The surface this binder covers is a shallow, strongly basic patch on the target, built from helices, strands and the loops between them. Arginines dominate it, interspersed with prolines, a tryptophan, a few other aromatics and small residues such as alanine and serine. Such a surface offers charge for acidic side chains, flat nonpolar ground for aromatic ones, and exposed loop backbone for hydrogen bonds.

The target is a RES domain-containing protein from Alphaproteobacteria, possibly a single domain of it:

Target sequence: MAKVWDEISGRFYRVLFEADRSVVLDGAKSPEGRFHHDGQPALYLSPSAEWAARAIDVYRRAGDPPRSTVPLKVDRAKIVDLRKASHCAALSINAEDAAIPWRPQRSRGDRADSWKLAEVVRASDADGMIYTARSARERWHLVLFRWNGSGGPTVAVTDLPAID

The binder is a nanobody, which grips mainly through three loops, CDR1, CDR2 and CDR3. Numbering runs sequentially along each chain.

Starting binder: QVQLVESGGGLVQSGDSLRLSCTASGRSIIDFEMGWYRQAPGKRRELVADIFDDGSTYYADSVKGRFTISRDNTKDTVYLQMNSLKPEDTAVYYCNAEGELDGDLYWGKGTQVTVSS

Co-folded model of the target and the binder:
Amino acid sequence: MAKVWDEISGRFYRVLFEADRSVVLDGAKSPEGRFHHDGQPALYLSPSAEWAARAIDVYRRAGDPPRSTVPLKVDRAKIVDLRKASHCAALSINAEDAAIPWRPQRSRGDRADSWKLAEVVRASDADGMIYTARSARERWHLVLFRWNGSGGPTVAVTDLPAID
Amino acid sequence: QVQLVESGGGLVQSGDSLRLSCTASGRSIIDFEMGWYRQAPGKRRELVADIFDDGSTYYADSVKGRFTISRDNTKDTVYLQMNSLKPEDTAVYYCNAEGELDGDLYWGKGTQVTVSS
């Protein structure tokens, strides 16, 4: 039987304005994103505070709202890793669909290829997926499609200090 | 995590040129796919042009050859040069960025472009 996911636990990070810190676990707010639409839940996380923060430091301005890098503990997430050919083959996923520019597809009224990919993962036993950053192949991100519910992974703000 | 401010809109005549600017604050734009959308009264917001992190671009068919998107990462600014403007280009133009870390889209407030015949 082909394995379709890995179980992971670890520390992850989300960067948001300090004023929004209290809703850090609510997930994405826009109605459409790369891997979500129509109110589908999605929580986008970085495994590295440094990856999350590095672009921000070159751009700080007087008057910008303050930001926070919030460390989160993720426990027992079942994850389709799009970097692993075996996971992709088991679900008949083309991993390149995660990085195809989705906004031109949506502008033409088509469903995004990244949505179709995410829907396959959402319909599986997995809680989310790992994907590579489009702009930097050495970076990867985690998106969770369910968390803090019955039987899924837990995500909590950790008491460890933010790196930035 | 990104705040976008557009400028450069206005009233022009058919055939004129106009240059829009969109300045990002709060994060470097080097890792972001950036773009311009427009929305005319009674119409859906449509993608006009995208510029990717590697510098490659996309243009809607209605603006190809007339509009040019460019970016200056040292100023965190994206430009839309609009040449040979037509009344059909009249719209509010919005700057957009796709958030890398949270999967959300960021939008500017928009700038009005009006092209009289």
């Amino acid at each position: 039987m082909a394995k379709v996911w890995d179980e992971i636990s670890g520390r992850f990070y989300r960067v948001l304005f300090e004023a929004d810190r209290s809703v850090v676990l609510d997930g994405a707010k826009s109605p459409e994103g790369r891997f979500h639409h129509d109110g589908q839940p999605a929580l986008y996380l970085s495994p590295s505070a440094e990856w999350a923060a590095r672009a921000i430091d070159v751009y700080r301005r007087a008057g910008d709202p303050p930001r926070s890098t919030v460390p989160l503990k993720v426990d027992r997430a079942k994850i389709v890793d799009l970097r692993k050919a075996s996971h992709c083959a088991a679900l008949s996923i083309n991993a390149e669909d995660a990085a195809i520019p989705w906004r031109p597809q949506r502008s033409r009224g088509d469903r995004a290829d990244s949505w179709k990919l995410a829907e396959v993962v959402r319909a599986s036993d997995a809680d989310g997926m790992i994907y590579t950053a489009r702009s930097a192949r050495e970076r990867w991100h985690l998106v969770l499609f369910r968390w803090n519910g019955s039987g899924g992974p837990t995500v909590a703000v950790t008491d460890l200090p933010a790196i930035d | 995590q990104v705040q976008l401010v557009e400028s450069g809109g206005g009233l022009v005549q058919s055939g004129d040129s106009l240059r829009l600017s969109c300045t990002a604050s709060g994060r470097s734009i080097i890792d972001f796919e950036m773009g311009w959308y427009r929305q005319a009264p009674g119409k859906r917001r449509e993608l006009v042009a995208d510029i990717f992190d590697d510098g490659s671009t996309y243009y809607a068919d209605s603006v190809k050859g007339r509009f040019t998107i460019s970016r200056d990462n040292t100023k965190d600014t994206v430009y839309l040069q609009m040449n040979s403007l037509k009344p059909e280009d009249t719209a509010v133009y919005y700057c957009n960025a796709e958030g890398e870390l949270d999967g959300d889209l960021y939008w500017g407030k928009g700038t009005q472009v009006t092209v009289s015949s």

Structures and outcomes alike are computed, not measured: each change in binding reflects how a structure prediction model scored that mutant's interface. Whether any of these designs really binds is unknown. The starting binder, the first reference, was not placed on the target with confidence, so its contacts could not be read.

## Tyr58Glu

This mutation replaced a large aromatic residue in the binder's CDR2 with a shorter, acidic one. What Tyr58 touched was unclear in the reference.

Predicted binding of Tyr58Glu to the target: no change from the reference, which was kept. Glu58 could not be placed reliably either, so the contacts do not explain why the swap was tolerated.

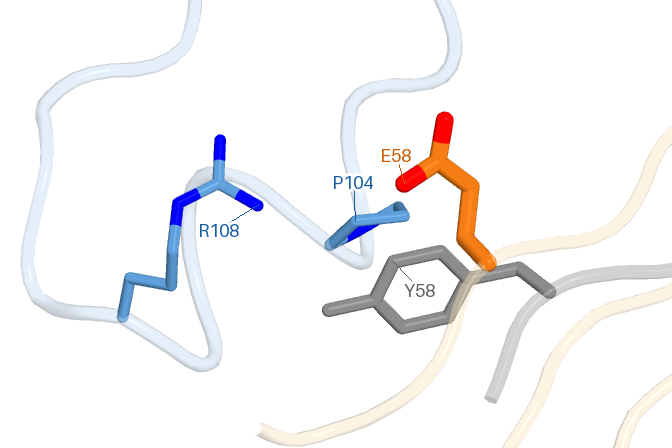
Close-up of Tyr58Glu, with the old side chain in gray, the new one in orange, and the target's Pro104 and Arg108 in blue. In every panel, a dashed line is a polar contact in that particular model; the discussion ignores those that don't recur across predictions.

## Asp53Lys

Also in CDR2, this mutation turned an acidic side chain into a basic one. The contacts of Asp53 were equally uncertain.

In the modelled complex with the target, the Asp53Lys mutant bound less favorably than the reference, which stayed in place. No reliable contacts emerged for Lys53. Charge offers a plausible reason: a lysine would tend to be repelled by a surface this rich in arginine.

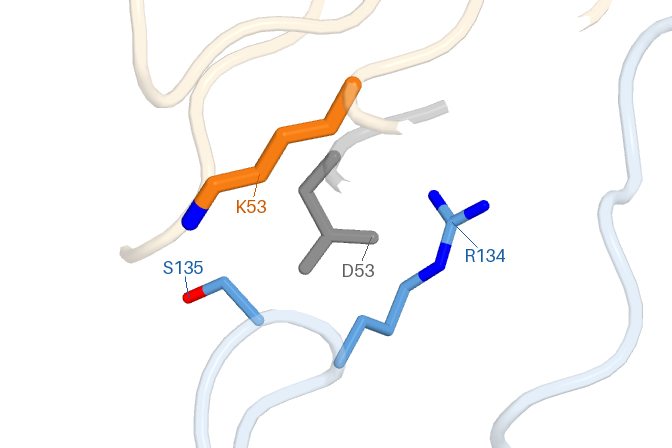
Close-up of Asp53Lys, with the target's Arg134 and Ser135.

## Tyr58Phe and Asp102Pro

Tyr58Phe removed only the tyrosine's hydroxyl, while Asp102Pro put a rigid, uncharged residue into CDR3. Neither original residue had a trustworthy contact.

What the pair did to predicted binding, relative to the reference, was reduce it, and neither mutation was carried forward. The new side chains were no better placed. Proline may have restricted the loop, but the two effects cannot be separated.

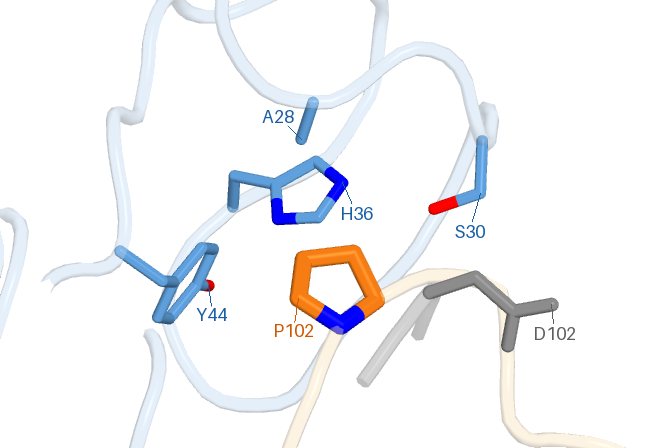
Close-up of Asp102Pro, the old binder laid onto the new pose, with the target's Ala28, Ser30, His36 and Tyr44.

## Ser28Ala and Asn96Asp

Ser28Ala trimmed a hydroxyl from CDR1; Asn96Asp added a negative charge at the start of CDR3. The reference still gave no dependable contacts for either site.

Predicted binding of the double mutant to the target: no change from the reference, which was retained. With neither new residue confidently positioned, the model gave no structural reason.

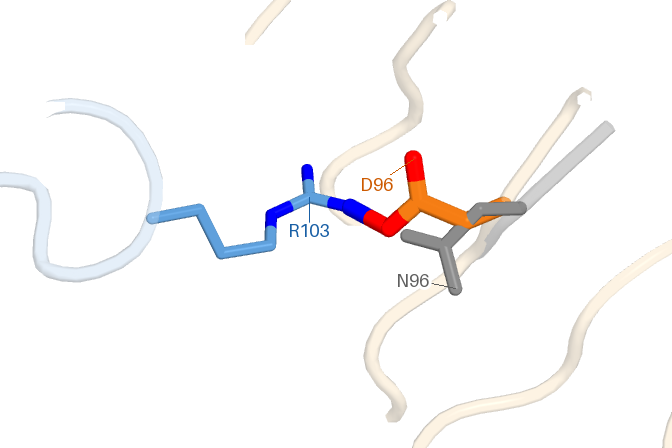
Close-up of Asn96Asp, with the target's Arg103.

## Ser28Gly and Asp104Asn

Ser28Gly removed the side chain at the same CDR1 site. Asp104Asn, in CDR3, exchanged an acid for a neutral amide of nearly the same size. What the old residues touched was still unknown.

In the modelled complex, this double mutant bound more favorably than the reference and replaced it. The interface could now be read. The Asn104 side chain hydrogen-bonded to the backbone of the target's Lys29 and Ser30, while Gly28 only grazed Asp57. The asparagine's bonds may have helped, but the gain belongs to the pair.

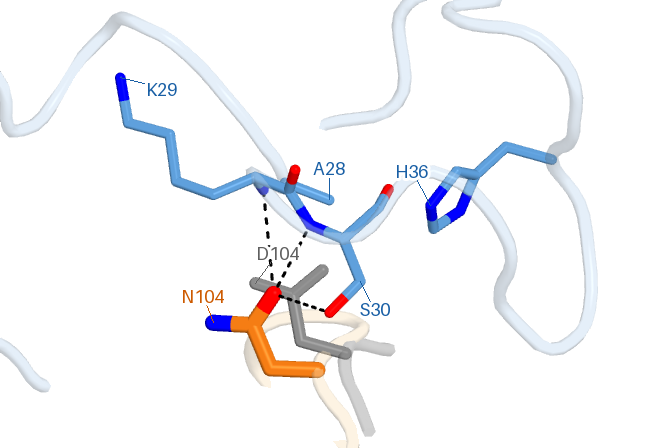
Close-up of Asp104Asn, with the target's Ala28, Lys29, Ser30 and His36.

## Phe32Ser and Gly35Lys

Both mutations fell in CDR1. In the new reference, Phe32 lay against the target's Tyr59, and Gly35 made slight contact with Arg103. Serine is small and polar; lysine is long and positively charged.

What this pair did to predicted binding was reduce it, by a large margin, so the reference stood. The binder could no longer be placed with confidence. Losing an aromatic surface and putting a lysine near an arginine are both plausible causes, not separated here.

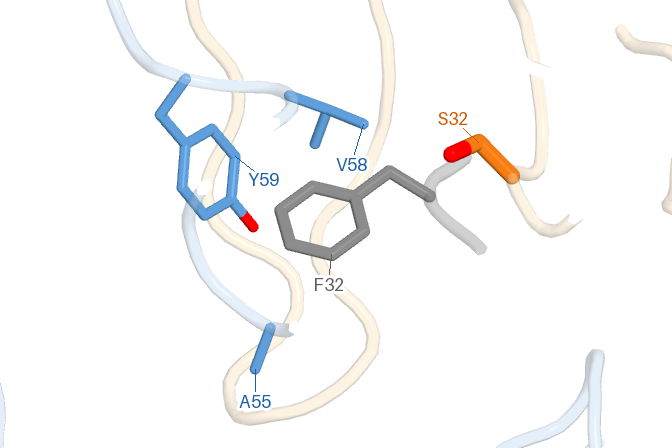
Close-up of Phe32Ser, with the target's Ala55, Val58 and Tyr59.

## Phe52Leu and Tyr106Lys

In CDR2, Phe52 rested on the target's Pro101 and Pro104. Tyr106, in CDR3, had no lasting contact with the target. The mutations put a smaller aliphatic residue at the first site and a basic one at the second.

Predicted binding of the double mutant to the target: a large regression from the reference, which was kept. Again the placement became unreliable. Leucine offers less flat surface to the prolines than phenylalanine does, which may have contributed, though the lysine came with it.

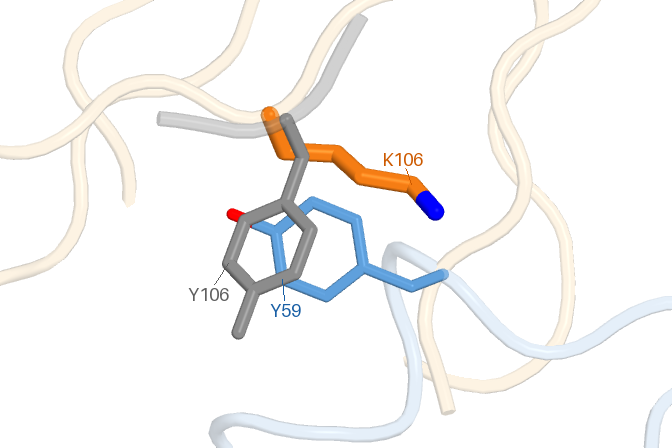
Close-up of Tyr106Lys, the mutant laid onto the earlier design's pose, with the target's Tyr59.

## Phe52Tyr

Here Phe52, still seated on Pro101 and Pro104, kept its aromatic ring and gained a hydroxyl.

In the modelled complex with the target, the Phe52Tyr mutant bound more favorably than the reference and took its place. Tyr52 stayed against Pro101 but left Pro104. Nearby, the binder's Asp53 gained a hydrogen bond to Ser135, while Glu33 lost its salt bridge with Arg103. A ring with a polar edge probably suits this mixed surface, although the tyrosine itself gained no new contact.

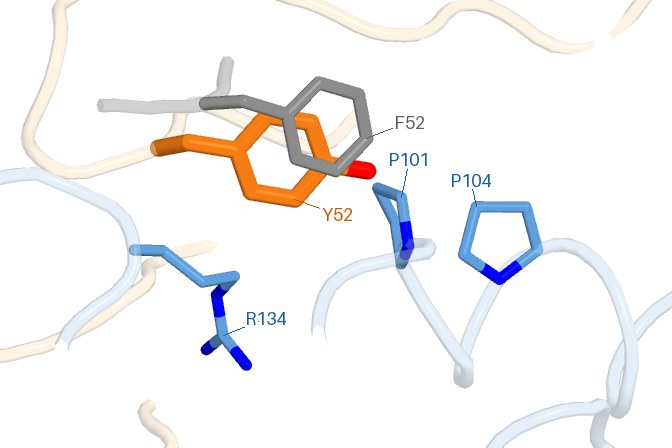
Close-up of Phe52Tyr, with the target's Pro101, Pro104 and Arg134.

## Gly26Ala and Asp50Asn

Gly26, in CDR1, used its backbone to hydrogen-bond with the target's Asp64 and Arg67. Asp50, in CDR2, formed a salt bridge with Arg103. The mutations added a methyl group at the first site and removed a charge at the second.

What the pair did to predicted binding was reduce it greatly; the reference was unchanged. Ala26 kept no steady contact, and Asn50 only brushed Arg103 and Pro104. A new salt bridge between Glu33 and the target's Arg34 did not compensate. Losing the charge pairing at Arg103 is a likely part of the cost, alongside the lost backbone bonds.

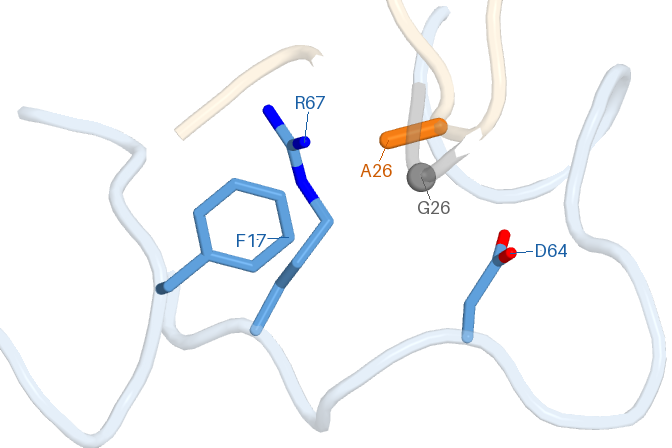
Close-up of Gly26Ala, with the target's Phe17, Asp64 and Arg67.

## Gly26Asp and Leu105Ile

Gly26 still made its backbone bonds to Asp64 and Arg67. In CDR3, Leu105 bonded through its backbone to the target's Ser30 and lay against Trp102. The mutations introduced an acid and a differently branched aliphatic residue.

Predicted binding of this double mutant to the target: a regression from the reference, which remained. Asp26 had only marginal contact with Asp64, a like charge. Ile105 still covered Trp102 but lost the backbone bond to Ser30. The lost backbone bonds at the two sites are a reasonable explanation, with no way to apportion it.

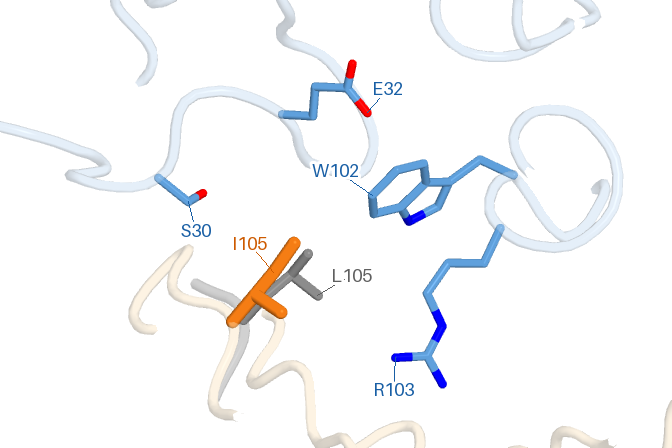
Close-up of Leu105Ile, with the target's Ser30, Glu32, Trp102 and Arg103.

## Tyr58Ile

Now readable, Tyr58 in CDR2 sat against the target's Pro104. Isoleucine is nonpolar but smaller, and has no ring.

In the modelled complex with the target, the Tyr58Ile mutant bound far less favorably than the reference, which was kept. Ile58 moved to Pro101, the binder's Leu47 lost its packing on Arg103 and Ser107, and Asn104 lost its bond to the backbone of Lys29. New contacts, including a salt bridge between Glu98 and Arg34, did not make up for this. The smaller side chain may have let the interface resettle less well. That glutamate was tolerated here in the unplaced starting binder warns against a simple rule.

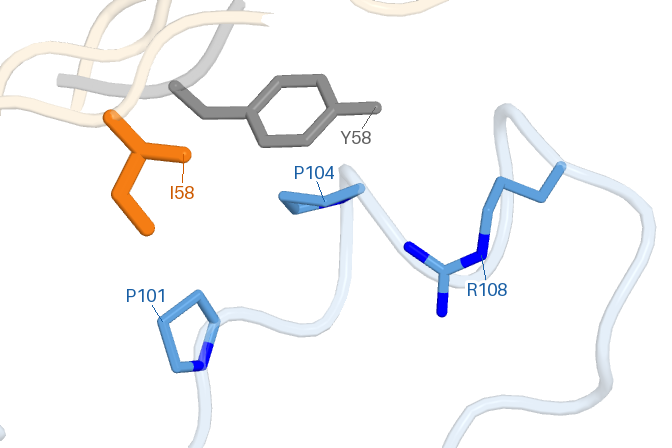
Close-up of Tyr58Ile, with the target's Pro101, Pro104 and Arg108.

## Asp54Arg and Leu101Arg

Asp54, in CDR2, had slight contact with the target's Ser135. Leu101, in CDR3, lightly touched Tyr44, Ala55 and His141. Both became arginine.

What these mutations did to predicted binding, relative to the reference, was reduce it, and neither was retained. The binder's Arg101 did find partners, hydrogen-bonding to the backbone of Trp51 and lying against Trp51 and His141, but it also came close to the target's own Arg54 and Arg139. The binder's Arg54 only skimmed Arg134 and Arg137. Repulsion between like charges probably outweighed the new contacts.

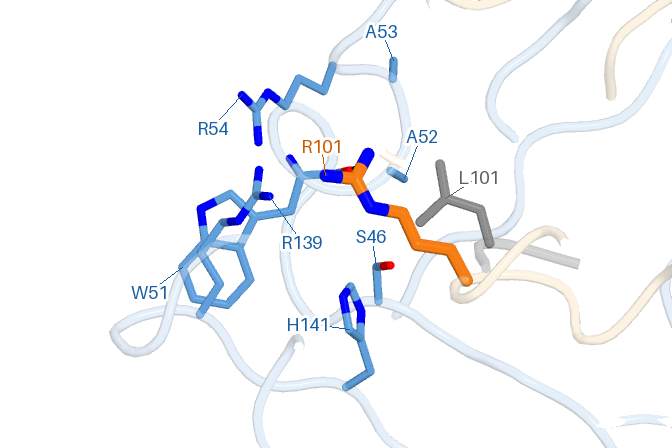
Close-up of Leu101Arg, with the target's Ser46, Trp51, Ala52, Ala53, Arg54, Arg139 and His141.

## Asp53Ile and Gly99Ser

In CDR2, Asp53 packed against the target's Ser135 and hydrogen-bonded to it. Gly99, in CDR3, had no lasting contact. The mutations replaced the acid with a nonpolar side chain and gave the glycine a small polar one.

Predicted binding of the double mutant to the target: a large improvement on the reference, which it replaced. Ile53 lay against Arg134 and Ser135; Ser99 still touched nothing steadily. Elsewhere Gln1 bonded to Asp20, Arg27 reached Ala55, and Glu33 paired with Arg34, while Leu47 and Glu100 each lost a hydrogen bond. Nonpolar contact by Ile53 is the more visible explanation, but the serine's share was never isolated.

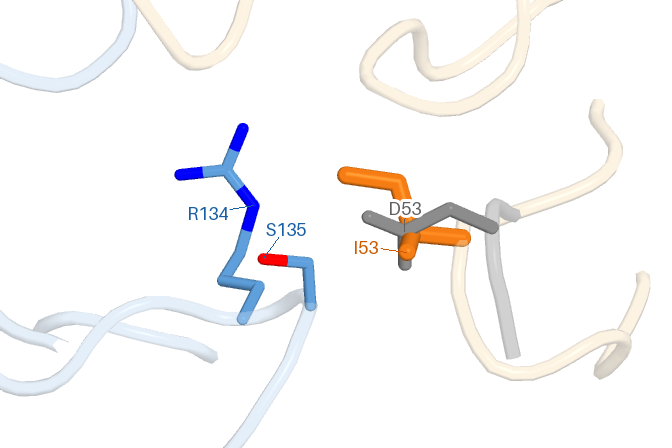
Close-up of Asp53Ile, with the target's Arg134 and Ser135.

## Gly26Tyr and Tyr52Val

Gly26 retained its backbone bonds to Asp64 and Arg67, and Tyr52 its place on Pro101. The mutations put a bulky ring in CDR1 and took one out of CDR2.

In the modelled complex, this double mutant bound far less favorably than the reference, which stood. Tyr26 lay against Arg67 without the backbone bonds. Val52 still met Pro101, but with a smaller, nonaromatic surface. Gln1 also lost its bond to Asp20. Bulk at one site and the missing ring at the other may both have contributed.

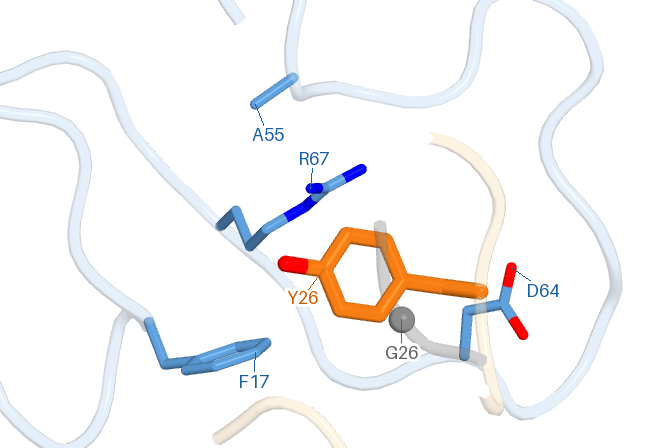
Close-up of Gly26Tyr, the old binder laid onto the new pose, with the target's Phe17, Ala55, Asp64 and Arg67.

## Asp31Ser and Asn104Arg

Asp31, in CDR1, made faint contact with the target's Ala55 and Ser135. Asn104, in CDR3, sat against Ala28 and hydrogen-bonded to the backbone of Lys29 and Ser30. The mutations removed an acid and added a long basic side chain.

What the pair did to predicted binding was reduce it, so the reference carried on. The whole binder shifted, Arg104 found no stable partner, and Gly26 lost its backbone bonds. Arginine's size and its charge beside Lys29 plausibly disturbed the fit, though Asp31Ser may have contributed.

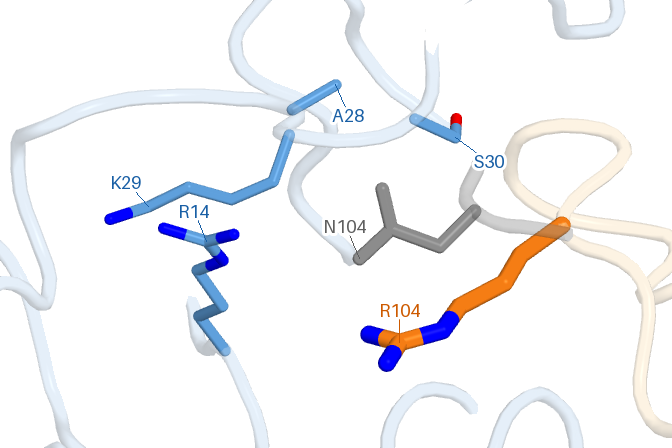
Close-up of Asn104Arg, with the target's Arg14, Ala28, Lys29 and Ser30.

## Gly28Ser

This single mutation restored the original serine in CDR1, where Gly28 had only a glancing contact with the target's Ala55.

Predicted binding of Gly28Ser to the target: no change from the reference, which was kept. Ser28 lay against Val58, while Asn96 lost its hydrogen bond to Arg103. These small shifts may have offset each other.

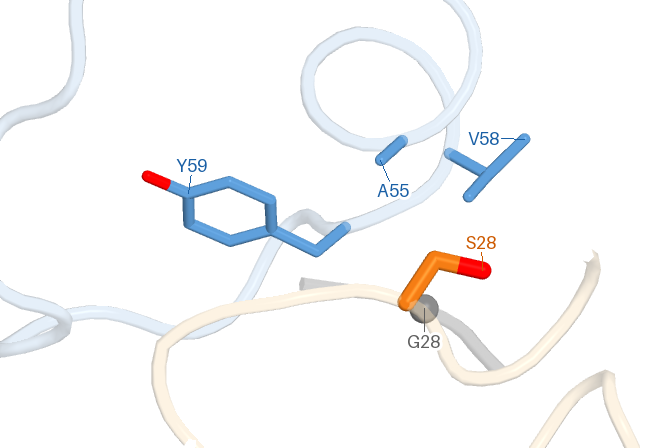
Close-up of Gly28Ser, with the target's Ala55, Val58 and Tyr59.

## Ile30Ala and Asn104Asp

Ile30, in CDR1, had no steady contact with the target; Asn104 still held Ala28 and the backbone of Lys29 and Ser30. The mutations shortened the first side chain and returned the second to its original acid.

In the modelled complex with the target, the double mutant bound as favorably as the reference, which stayed. Asp104 kept the backbone bonds, added one to the Ser30 side chain and touched Lys29. Gln1 and Asn96 lost their bonds to Asp20 and Arg103. Asparagine and aspartate are similar in size and both polar, which may be why either fits.

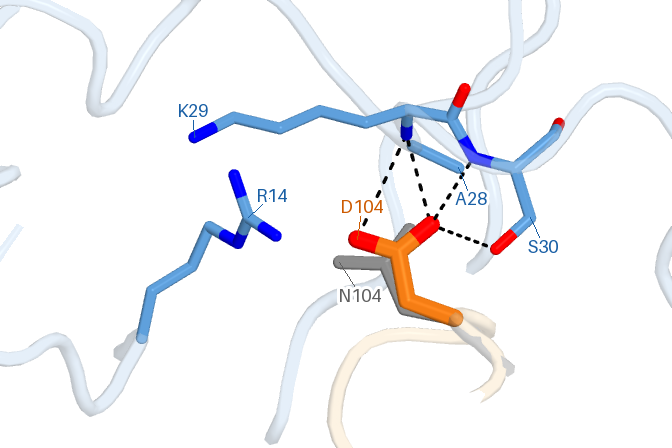
Close-up of Asn104Asp, with the target's Arg14, Ala28, Lys29 and Ser30.

## Tyr58Trp and Leu105Asn

Tyr58 lay on the target's Pro104. Leu105 packed against Ser30 and Trp102 and bonded to Ser30 through its backbone. The mutations brought a larger ring to CDR2 and a polar amide to CDR3.

What this pair did to predicted binding, relative to the reference, was reduce it, and the reference was not replaced. Trp58 stayed on Pro104. Asn105 kept its backbone bond and gained another to the backbone of Glu32, but gave up Trp102. Salt bridges from Glu33 and Glu98 to Arg34 were also lost. Trading nonpolar cover of a tryptophan for a polar group is a likely cost, though the larger ring may have added to it.

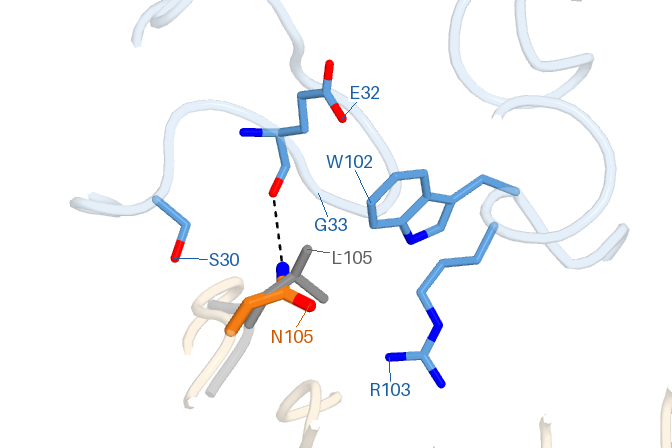
Close-up of Leu105Asn, with the target's Ser30, Glu32, Gly33, Trp102 and Arg103.

## The best design and what this target wants

The best design was the Asp53Ile and Gly99Ser mutant, which also carried Ser28Gly, Asp104Asn and Phe52Tyr. Its predicted binding was far better than that of the starting binder, and its modelled interface was confident.

Best binder: QVQLVESGGGLVQSGDSLRLSCTASGRGIIDFEMGWYRQAPGKRRELVADIYIDGSTYYADSVKGRFTISRDNTKDTVYLQMNSLKPEDTAVYYCNAESELDGNLYWGKGTQVTVSS

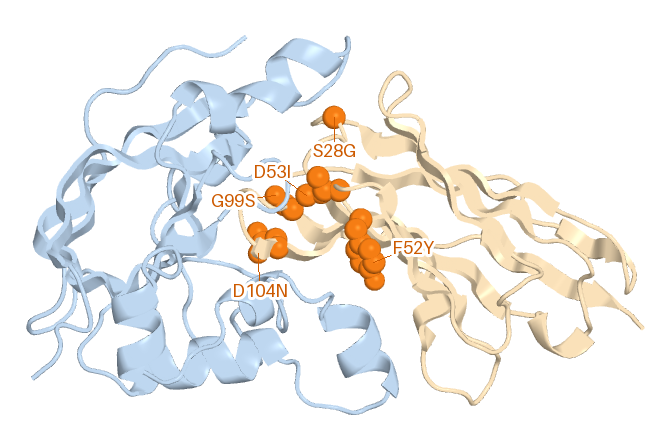
The whole complex, with the target in pale blue, the binder in pale orange, and the side chains that differ from the starting binder as orange spheres.

The predictions favor acidic side chains facing the target's arginines. Glu33, Glu98 and Asp50 all form salt bridges there, and the one mutant that neutralized Asp50 fared much worse, albeit alongside a change at Gly26. They also favor an aromatic residue at position 52, against Pro101: tyrosine beat phenylalanine on its own, while leucine and valine each appeared in much weaker pairs.

At position 53, isoleucine looks best and lysine unfavorable, with the caveat that isoleucine arrived together with Ser99. Position 104 suits a small polar side chain that can reach the backbone of Lys29 and Ser30; asparagine and aspartate seem interchangeable. Leu105 is best left alone, since it covers Trp102 while its backbone holds Ser30. Gly26 is also best kept: every replacement lost its backbone bonds and weakened predicted binding, though always with a second mutation present. Tyr58 is the safest choice at its site, but the tolerated glutamate leaves the reason open. Position 28 appears permissive.

Above all, the predictions advise against adding positive charge to the binder's loops. Every mutant that introduced a lysine or arginine was predicted to bind less well, as might be expected on so basic a surface, even though most of them carried a second change.